# Minibinder edits against a Variovorax NIPSNAP protein

The target was a NIPSNAP protein from Variovorax.

Target sequence (possibly one domain of the protein): MSSKHLFIEQWTPRPAWIARTPAERRAFADAVLGAIEAMKAGGIRTLGWGAADRGVDHADPAAAFWAVWEMDSAEAVAGFRQGVEASGWYTLFEQHNTTGVAQTPAQVLELLAGLPS

Starting binder sequence: MSPEERQRKVEEFKRELERKAEEFIAEGRTKAEARVFAMKQWGEVFKFLGELKASKAETKEVFKEYTRLMKRVSAAAR

A model of the two together, with the target as the first chain:
């Protein structure tokens, strides 16, 4: 039985993205939408995407956009990581990733309480 | 499905991916178009692996080939 993972992406467009024409950007966006749909069969689902609200307290000034994903297994996460790298995504966007096995708040709080002094 | 049958399906997928990559290269496409192509193939890989209910080893094998082929596609693009 595989454990679910969450994957959090935060990114800002690089100059390489900005240099693309609107038509080129739209073509890439359409390909991403198709990949999102196809990834469902691989146990990968988007939970949400958005433009960052930079007015929130303690906002990360480097993150312009965000996405949250759910993956059914570590294998799905590994494949996602390999595919994003190979697609050229990181040449177009400066991105920071956070991922891990989905835990309950109680589990995470217990880990925090137990950190060595 | 037998181990031999599973491996046959994996090899068929890899051959088809290579065929598409070689066709794309022969068309003399740009690097921007290569990124679009790579993204489309990435979706197809996930679809295949999901339908196969691929093991960890099968997943690594297919993504290794995907990565090899998309590097060739990118290097050949203008």
């Amino acid at each position: 039985m595989s454990s679910k993972h969450l994957f959090i992406e935060q990114w800002t467009p690089r100059p390489a993205w900005i240099a693309r024409t609107p038509a080129e950007r739209r073509a890439f966006a359409d390909a991403v939408l198709g990949a999102i749909e196809a990834m469902k069969a691989g146990g990968i689902r988007t939970l949400g995407w958005g433009a960052a609200d930079r007015g929130v307290d303690h906002a990360d000034p480097a993150a312009a956009f965000w996405a949250v994903w759910e993956m059914d297994s570590a294998e799905a996460v590994a494949g996602f990581r390999q595919g994003v790298e190979a697609s050229g995504w990181y040449t177009l966007f400066e991105q920071h990733n956070t991922t891990g096995v989905a835990q309950t708040p109680a589990q995470v709080l217990e880990l925090l309480a137990g950190l060595p002094s | 499905m037998s181990p031999e049958e599973r491996q046959r399906k994996v090899e068929e997928f890899k051959r088809e991916l290579e065929r598409k990559a070689e066709e794309f290269i022969a068309e003399g496409r740009t690097k921007a178009e290569a990124r679009v192509f790579a993204m489309k193939q990435w979706g197809e890989v996930f679809k295949f692996l999901g339908e196969l209910k691929a093991s960890k080893a099968e997943t690594k094998e297919v993504f290794k080939e995907y990565t090899r082929l998309m590097k060739r596609v990118s290097a050949a693009a203008r």

All structures and binding changes were computed, not measured in the lab.

## Lysines on binder helices 2 and 3

Once p.Lys47Asn/p.Lys56Arg was introduced into the starting binder, the first template, the predicted interaction with the target weakened sharply. Binder Lys47, on helix 2, had only grazed target Ala38 and Ala41, while binder Lys56, on helix 3, had rested against target Glu75. The mutant could not be placed reliably on the target, so there were no new contacts to explain the loss, and neither edit could be blamed alone.

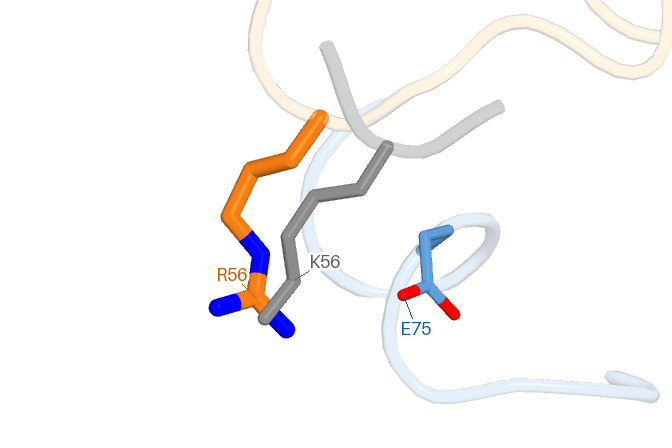
The p.Lys56Arg edit, with the old side chain in gray, the new one in orange and target Glu75 in blue. These views use one predicted model apiece and draw its polar contacts as dashes; some don't hold up in repeat predictions, and the text doesn't count them.

The p.Lys31Pro mutant was assessed, and the predicted verdict was detrimental. Binder Lys31, on helix 2, had made no lasting contact with the target, and the mutant's binding mode was uncertain. Proline restricts the backbone and may have disturbed the local structure, but the contacts offered no explanation.

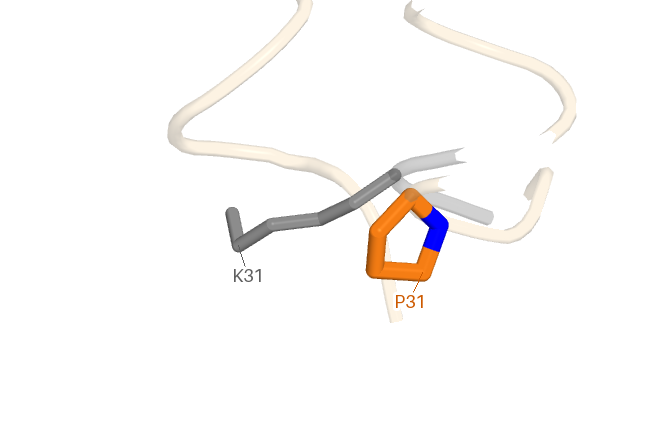
The p.Lys31Pro edit, with no target residue near enough to draw.

With p.Lys56Glu, the modelled complex seemed much more loosely bound. The edit reversed the charge of a side chain lying against target Glu75, and no dependable binding arrangement emerged. Repulsion between the two acids may have mattered on this particular template, though that was only an inference. The starting binder remained the template.

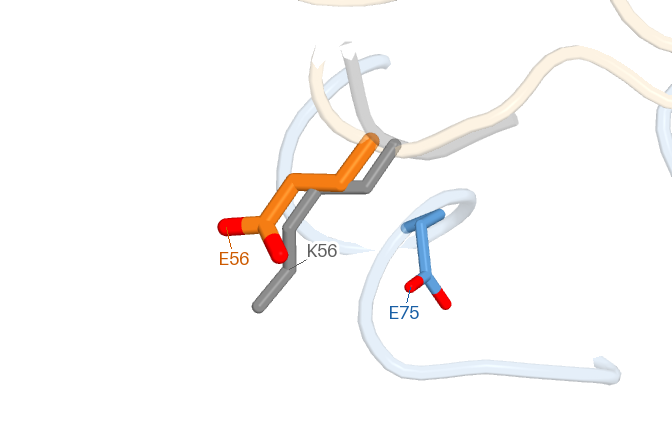
The p.Lys56Glu edit beside target Glu75.

## The hydrophobic centre and its helix 3 flank

Once p.Arg35Leu/p.Trp42Phe was introduced on helix 2, the predicted interaction strengthened greatly. Binder Arg35 had lain against target Phe28 and Leu92, with its positive charge close to target Arg20. Leucine kept both nonpolar contacts, added target Gly88 and removed the like-charge pairing. Binder Phe42 kept the tryptophan's contacts with target Met39, Gly83 and Val84 but lost Phe80.

Elsewhere, binder Ala32 came to rest on target Arg20 and Glu24, binder Phe63 gained a backbone hydrogen bond to target Gln82, and binder Met39 left target Ser87. Less repulsion and a smaller ring may both have helped the binder settle, but their shares could not be separated. This mutant became the template.

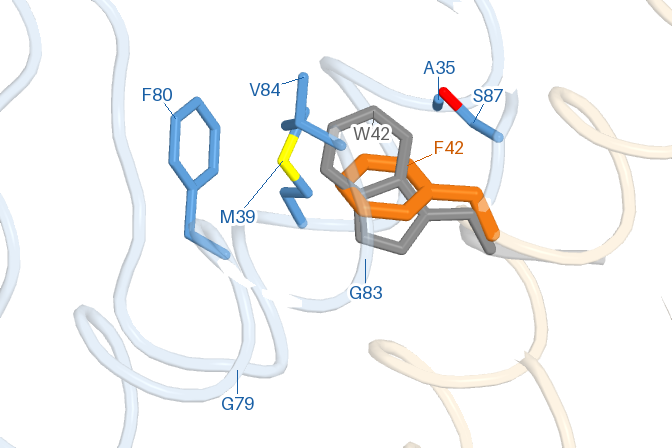
The p.Trp42Phe edit among target residues including Met39, Phe80, Gly83 and Val84.

For the p.Phe46Glu mutant, the computed verdict was strongly detrimental. Binder Phe46, on helix 2, had nestled against target Met39, Ile44, Gly79 and Phe80, whereas the mutant found no convincing position on the target. A carboxylate in this nonpolar patch would probably have had to shed water without finding a partner for its charge.

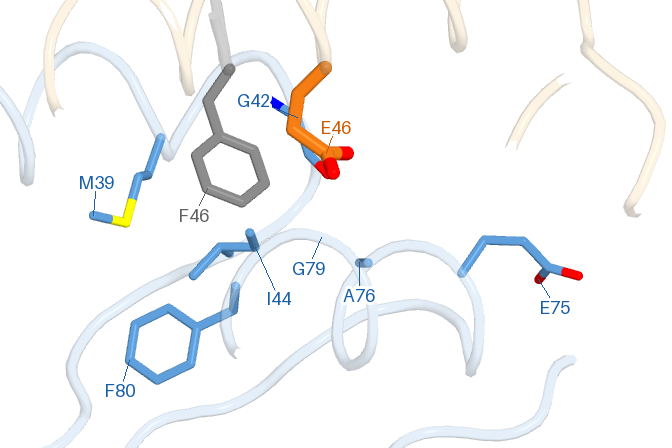
The p.Phe46Glu edit, with target residues including Met39, Ile44, Gly79 and Phe80.

With p.Lys31Met/p.Tyr66Leu, the predicted complex seemed far more loosely bound. Binder position 31 only brushed target Arg20, whether as lysine or methionine. On helix 3, binder Tyr66 had covered target Gly83, Ala86 and Ser87, but leucine reached only Ala86. Binder Phe63 and Thr67 both lost their hydrogen bonds to target Gln82, and Thr67 also left target Ala86, although binder Met39 regained target Ser87. Removing the broad ring plausibly loosened helix 3, but that edit was not tested alone.

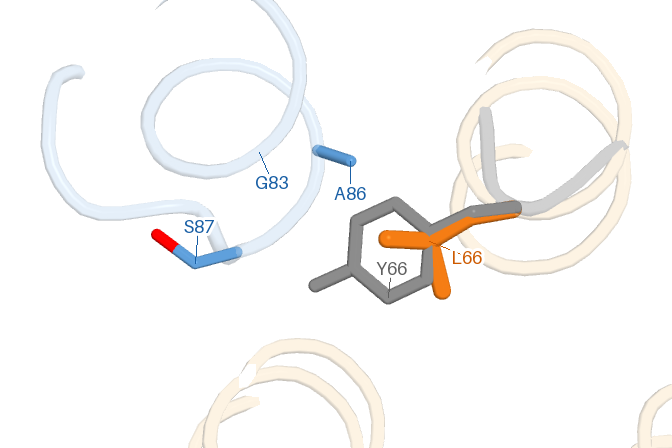
The p.Tyr66Leu edit opposite target Gly83, Ala86 and Ser87.

Once p.Met70Leu was introduced, the modelled interaction weakened greatly. Binder Met70, on helix 3, had just skimmed target Ala86, and leucine made no persistent contact. The hydrogen bonds from binder Phe63 and Thr67 to target Gln82 disappeared again, and binder Tyr66 lost target Gly83. The branched side chain may have shifted how the helix sat, suggesting that a residue with little direct contact can still support its neighbours.

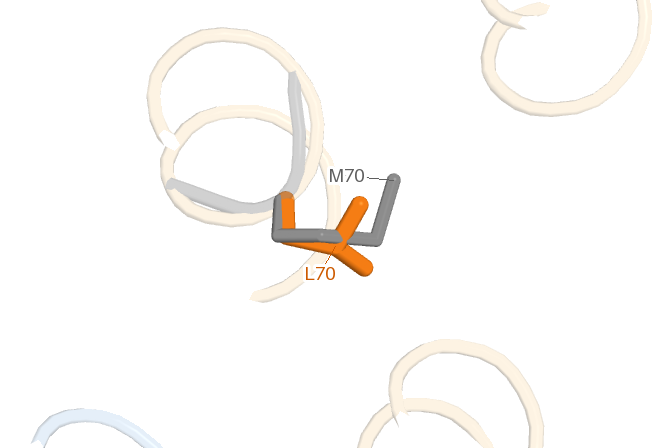
The p.Met70Leu edit, with the old binder overlaid on the new pose and no target residue near enough to draw.

The p.Phe46Leu/p.Tyr66Glu mutant was evaluated, and the predicted effect was severely detrimental. Binder Phe46 had contacted target Met39, Ile44, Gly79 and Phe80, and binder Tyr66 had spanned target Gly83, Ala86 and Ser87. With both rings gone, the binder's placement was unresolved. Reduced packing, the added charge or both could have been responsible.

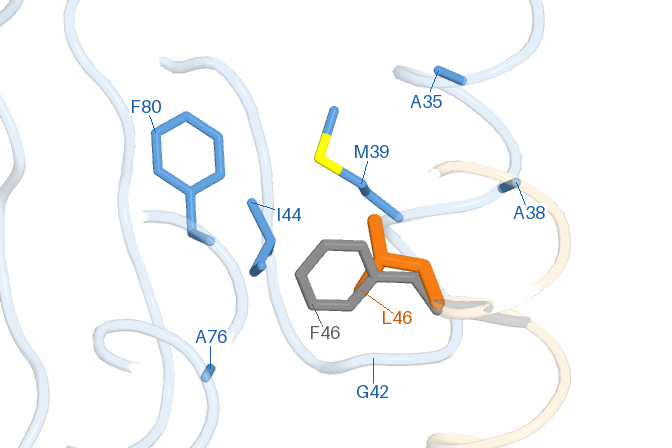
The p.Phe46Leu edit, with the mutant overlaid on the earlier design's pose near target Met39, Ile44 and Phe80.

With p.Met39Phe/p.Phe46Thr, the modelled complex seemed about as tightly bound as before. On helix 2, binder Phe39 kept the methionine's contacts with target Phe28, Ala31, Val32 and Ala35, and added Ser87 and Trp89. Binder Thr46 retained only target Met39. Binder Lys47 also gained target Ala38, while binder Tyr66 lost target Gly83. Extra packing at one site may have offset the loss at the other. The template was unchanged.

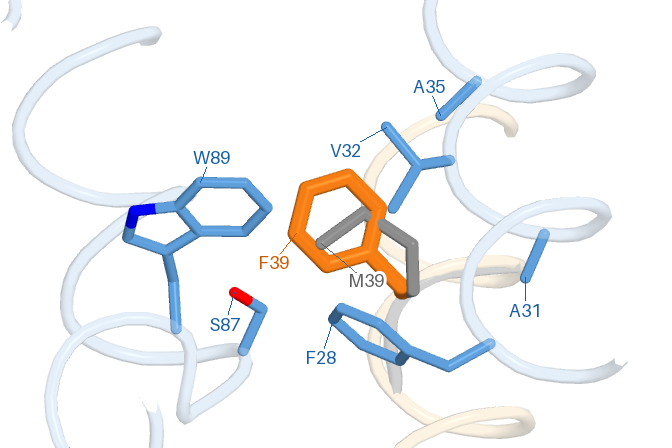
The p.Met39Phe edit among target Phe28, Ala31, Val32, Ala35, Ser87 and Trp89.

Once p.Phe46Met was introduced, the predicted interaction weakened. Methionine still reached target Met39 and Ile44, but not Gly79 or Phe80. Binder Met39 traded target Ala35 for Ser87, and binder Tyr66 lost target Gly83. Nonpolar character alone was apparently not enough here, perhaps because a flexible chain filled the site less firmly than the ring.

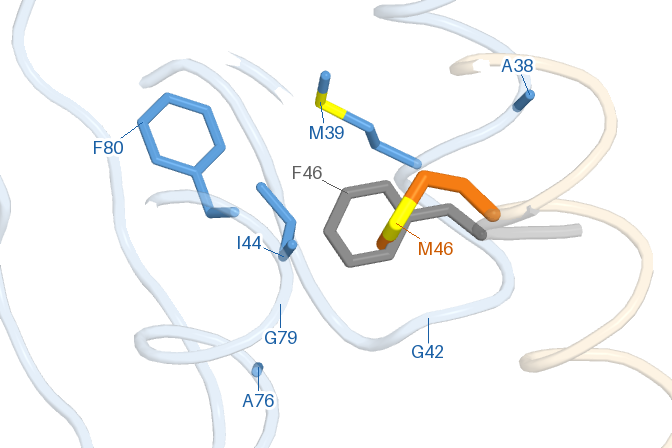
The p.Phe46Met edit facing target residues including Met39, Ile44, Gly79 and Phe80.

## The rim of the interface

For the p.Leu35Asp mutant, the predicted verdict was beneficial. Binder Asp35 gave up the leucine's contacts with target Gly88 and Leu92, kept target Phe28 and formed a salt bridge with target Arg20. Binder Lys56 also gained a salt bridge to target Glu75, while binder Phe46 lost target Gly79 and Phe80. Position 35 had now gone from positive through neutral to negative, and complementing the target's arginine appeared to be worth more than the lost packing. This mutant became the template.

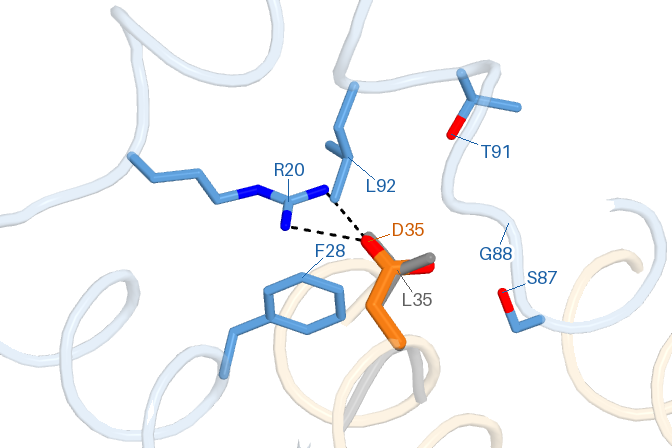
The p.Leu35Asp edit, with target residues including Arg20, Phe28, Gly88 and Leu92.

With p.Gln41Met, the computed complex seemed about as tightly bound. Neither side chain at this helix 2 position held a contact with the target, which probably explained the indifference. The edit was not carried forward.

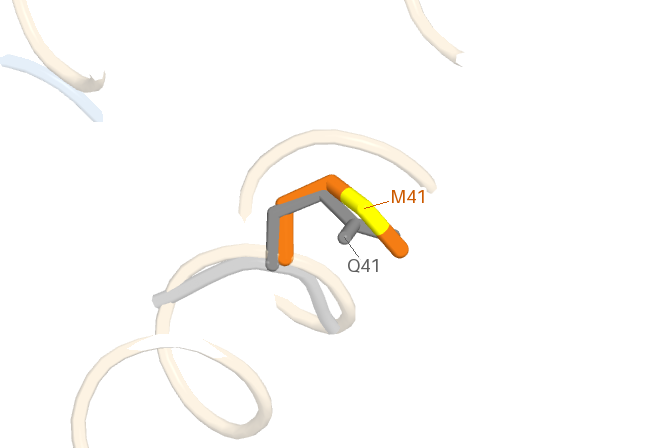
The p.Gln41Met edit, with no target residue close enough to show.

Once p.Gly50Ala/p.Thr67Met was introduced, the modelled interaction weakened. On helix 2, binder Ala50 sat against target Ala41, which glycine had hardly reached. On helix 3, binder Met67 touched target Gln82, Glu85 and Ala86 but lacked the threonine's hydrogen bond to Gln82. Binder Phe63 lost both its backbone hydrogen bond to target Gln82 and its contact with target Gly83. Binder Met39 and Lys47 gained target Ser87 and Ala38, respectively. The added packing may not have repaid the lost hydrogen bonds, though neither edit was isolated.

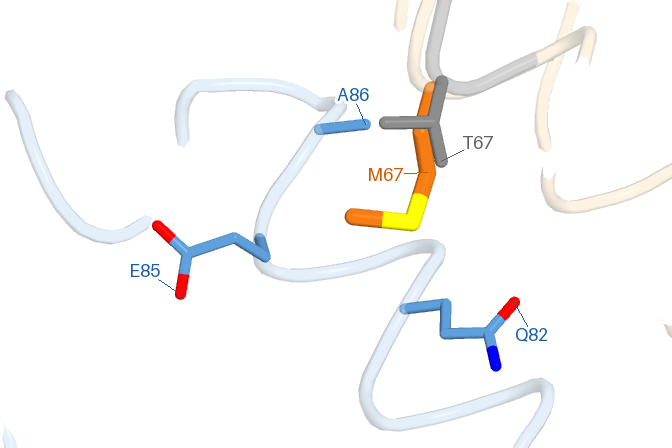
The p.Thr67Met edit beside target Gln82, Glu85 and Ala86.

The p.Lys56Glu edit was assessed again on the current template, and the predicted verdict was inconsequential. Glutamate still lay against target Glu75, but the salt bridge became a pairing of like charges. The same edit had been very costly in the starting binder, so a better-anchored interface may have come to depend less on this peripheral site. The template kept lysine.

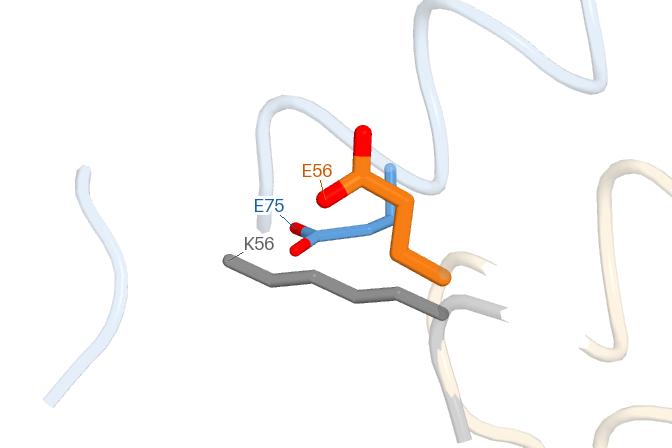
The p.Lys56Glu edit next to target Glu75.

## The centre and the sites at target Arg20 and Gln82

With p.Phe46Ile/p.Phe63His, the predicted complex seemed more tightly bound. Binder Ile46 contacted target Met39 and Ile44, just as phenylalanine had in this template. Binder His63, on helix 3, kept target Gly79 and the backbone hydrogen bond to target Gln82, and leaned on Gln82 in place of Gly83. Binder Lys40, Phe42 and Lys47 gained target Ala31, Phe80 and Ala38, respectively. The compact isoleucine may have let helix 2 sit closer, and a polar ring may have suited the glutamine, but the credit belonged to the pair. This mutant became the template.

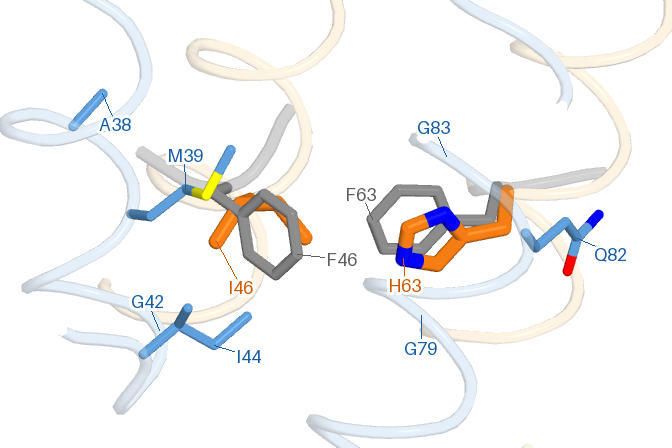
The p.Phe46Ile/p.Phe63His edits, with target residues including Met39, Ile44, Gly79 and Gln82.

Once p.Asp35Phe/p.Lys47Arg was introduced, the computed interaction weakened sharply. Binder Phe35 touched target Phe28, Gly88 and Leu92, as leucine once had, but the salt bridge to target Arg20 was gone. Binder Arg47 kept target Ala38 and added Ala41. Given the earlier gain from aspartate alone, the missing salt bridge was the likelier cause, although the new arginine could have contributed.

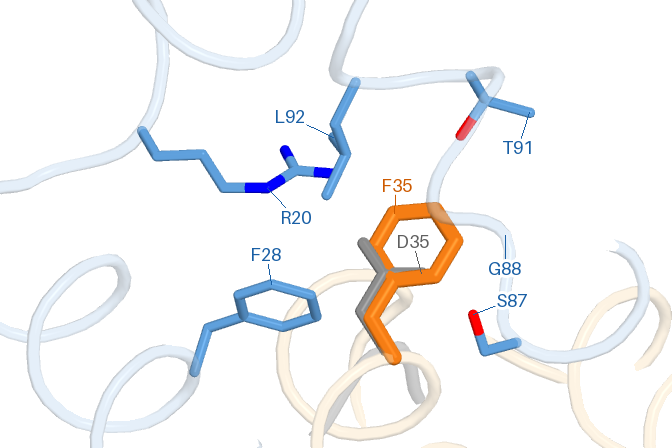
The p.Asp35Phe edit among target residues including Arg20, Phe28, Gly88 and Leu92.

For the p.Thr67Gly mutant, the predicted effect was inconsequential. Glycine lost the threonine's hydrogen bond to target Gln82 and only grazed target Ala86. Binder His63 also lost its packing and backbone hydrogen bond with target Gln82. The contacts did not explain this tolerance, which cautioned against blaming earlier losses on those hydrogen bonds alone. The template kept threonine.

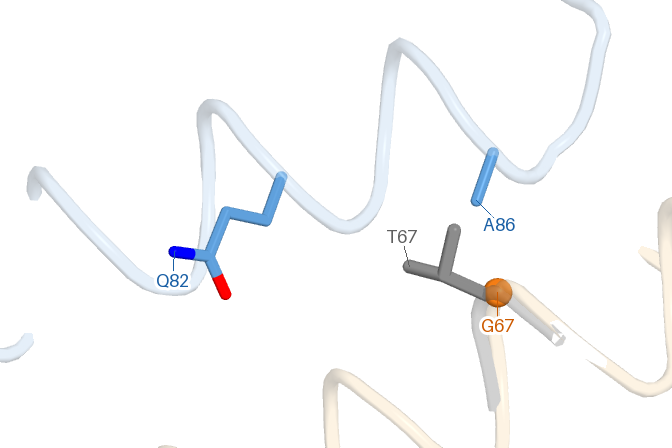
The p.Thr67Gly edit near target Gln82 and Ala86.

## The whole interface

The best design carried p.Arg35Asp/p.Trp42Phe/p.Phe46Ile/p.Phe63His relative to the start. It was predicted to bind far better than the starting binder, and its interface was modelled with confidence.

Final binder sequence: MSPEERQRKVEEFKRELERKAEEFIAEGRTKAEADVFAMKQFGEVIKFLGELKASKAETKEVHKEYTRLMKRVSAAAR

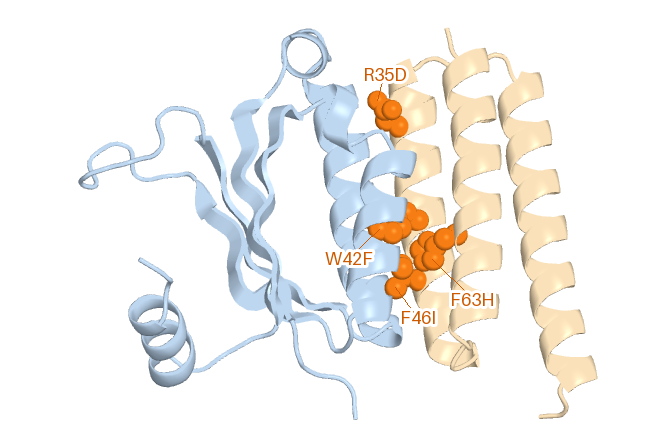
The final complex, with the target in pale blue, the binder in pale orange and the side chains that differ from the start as orange spheres.

The predictions favored a nonpolar face on binder helix 2 with an acid at one end. Aspartate at binder position 35, paired with target Arg20, was the only gain traced to a single edit. Binder Val36 and Met39 covered the area around target Phe28, while binder Phe42 met target Met39, Phe80, Gly83 and Val84. Binder position 46 was best served by a firm hydrophobic side chain against target Met39 and Ile44, with isoleucine favored when introduced alongside binder His63.

On helix 3, the predictions favored keeping binder His63 beside target Gly79 and Gln82, binder Tyr66 over target Ala86, and binder Met70 nearby. Binder positions 41, 56 and 67 each tolerated a substitution on later templates, although reversing the charge at 56 had been costly at the start.

The predictions argued against glutamate or methionine at binder position 46, leucine at 70 and proline at 31. Less directly, because the edits came in pairs, they also argued against removing the ring at binder position 66, and against a positive charge or a bulky nonpolar side chain in place of the acid facing target Arg20.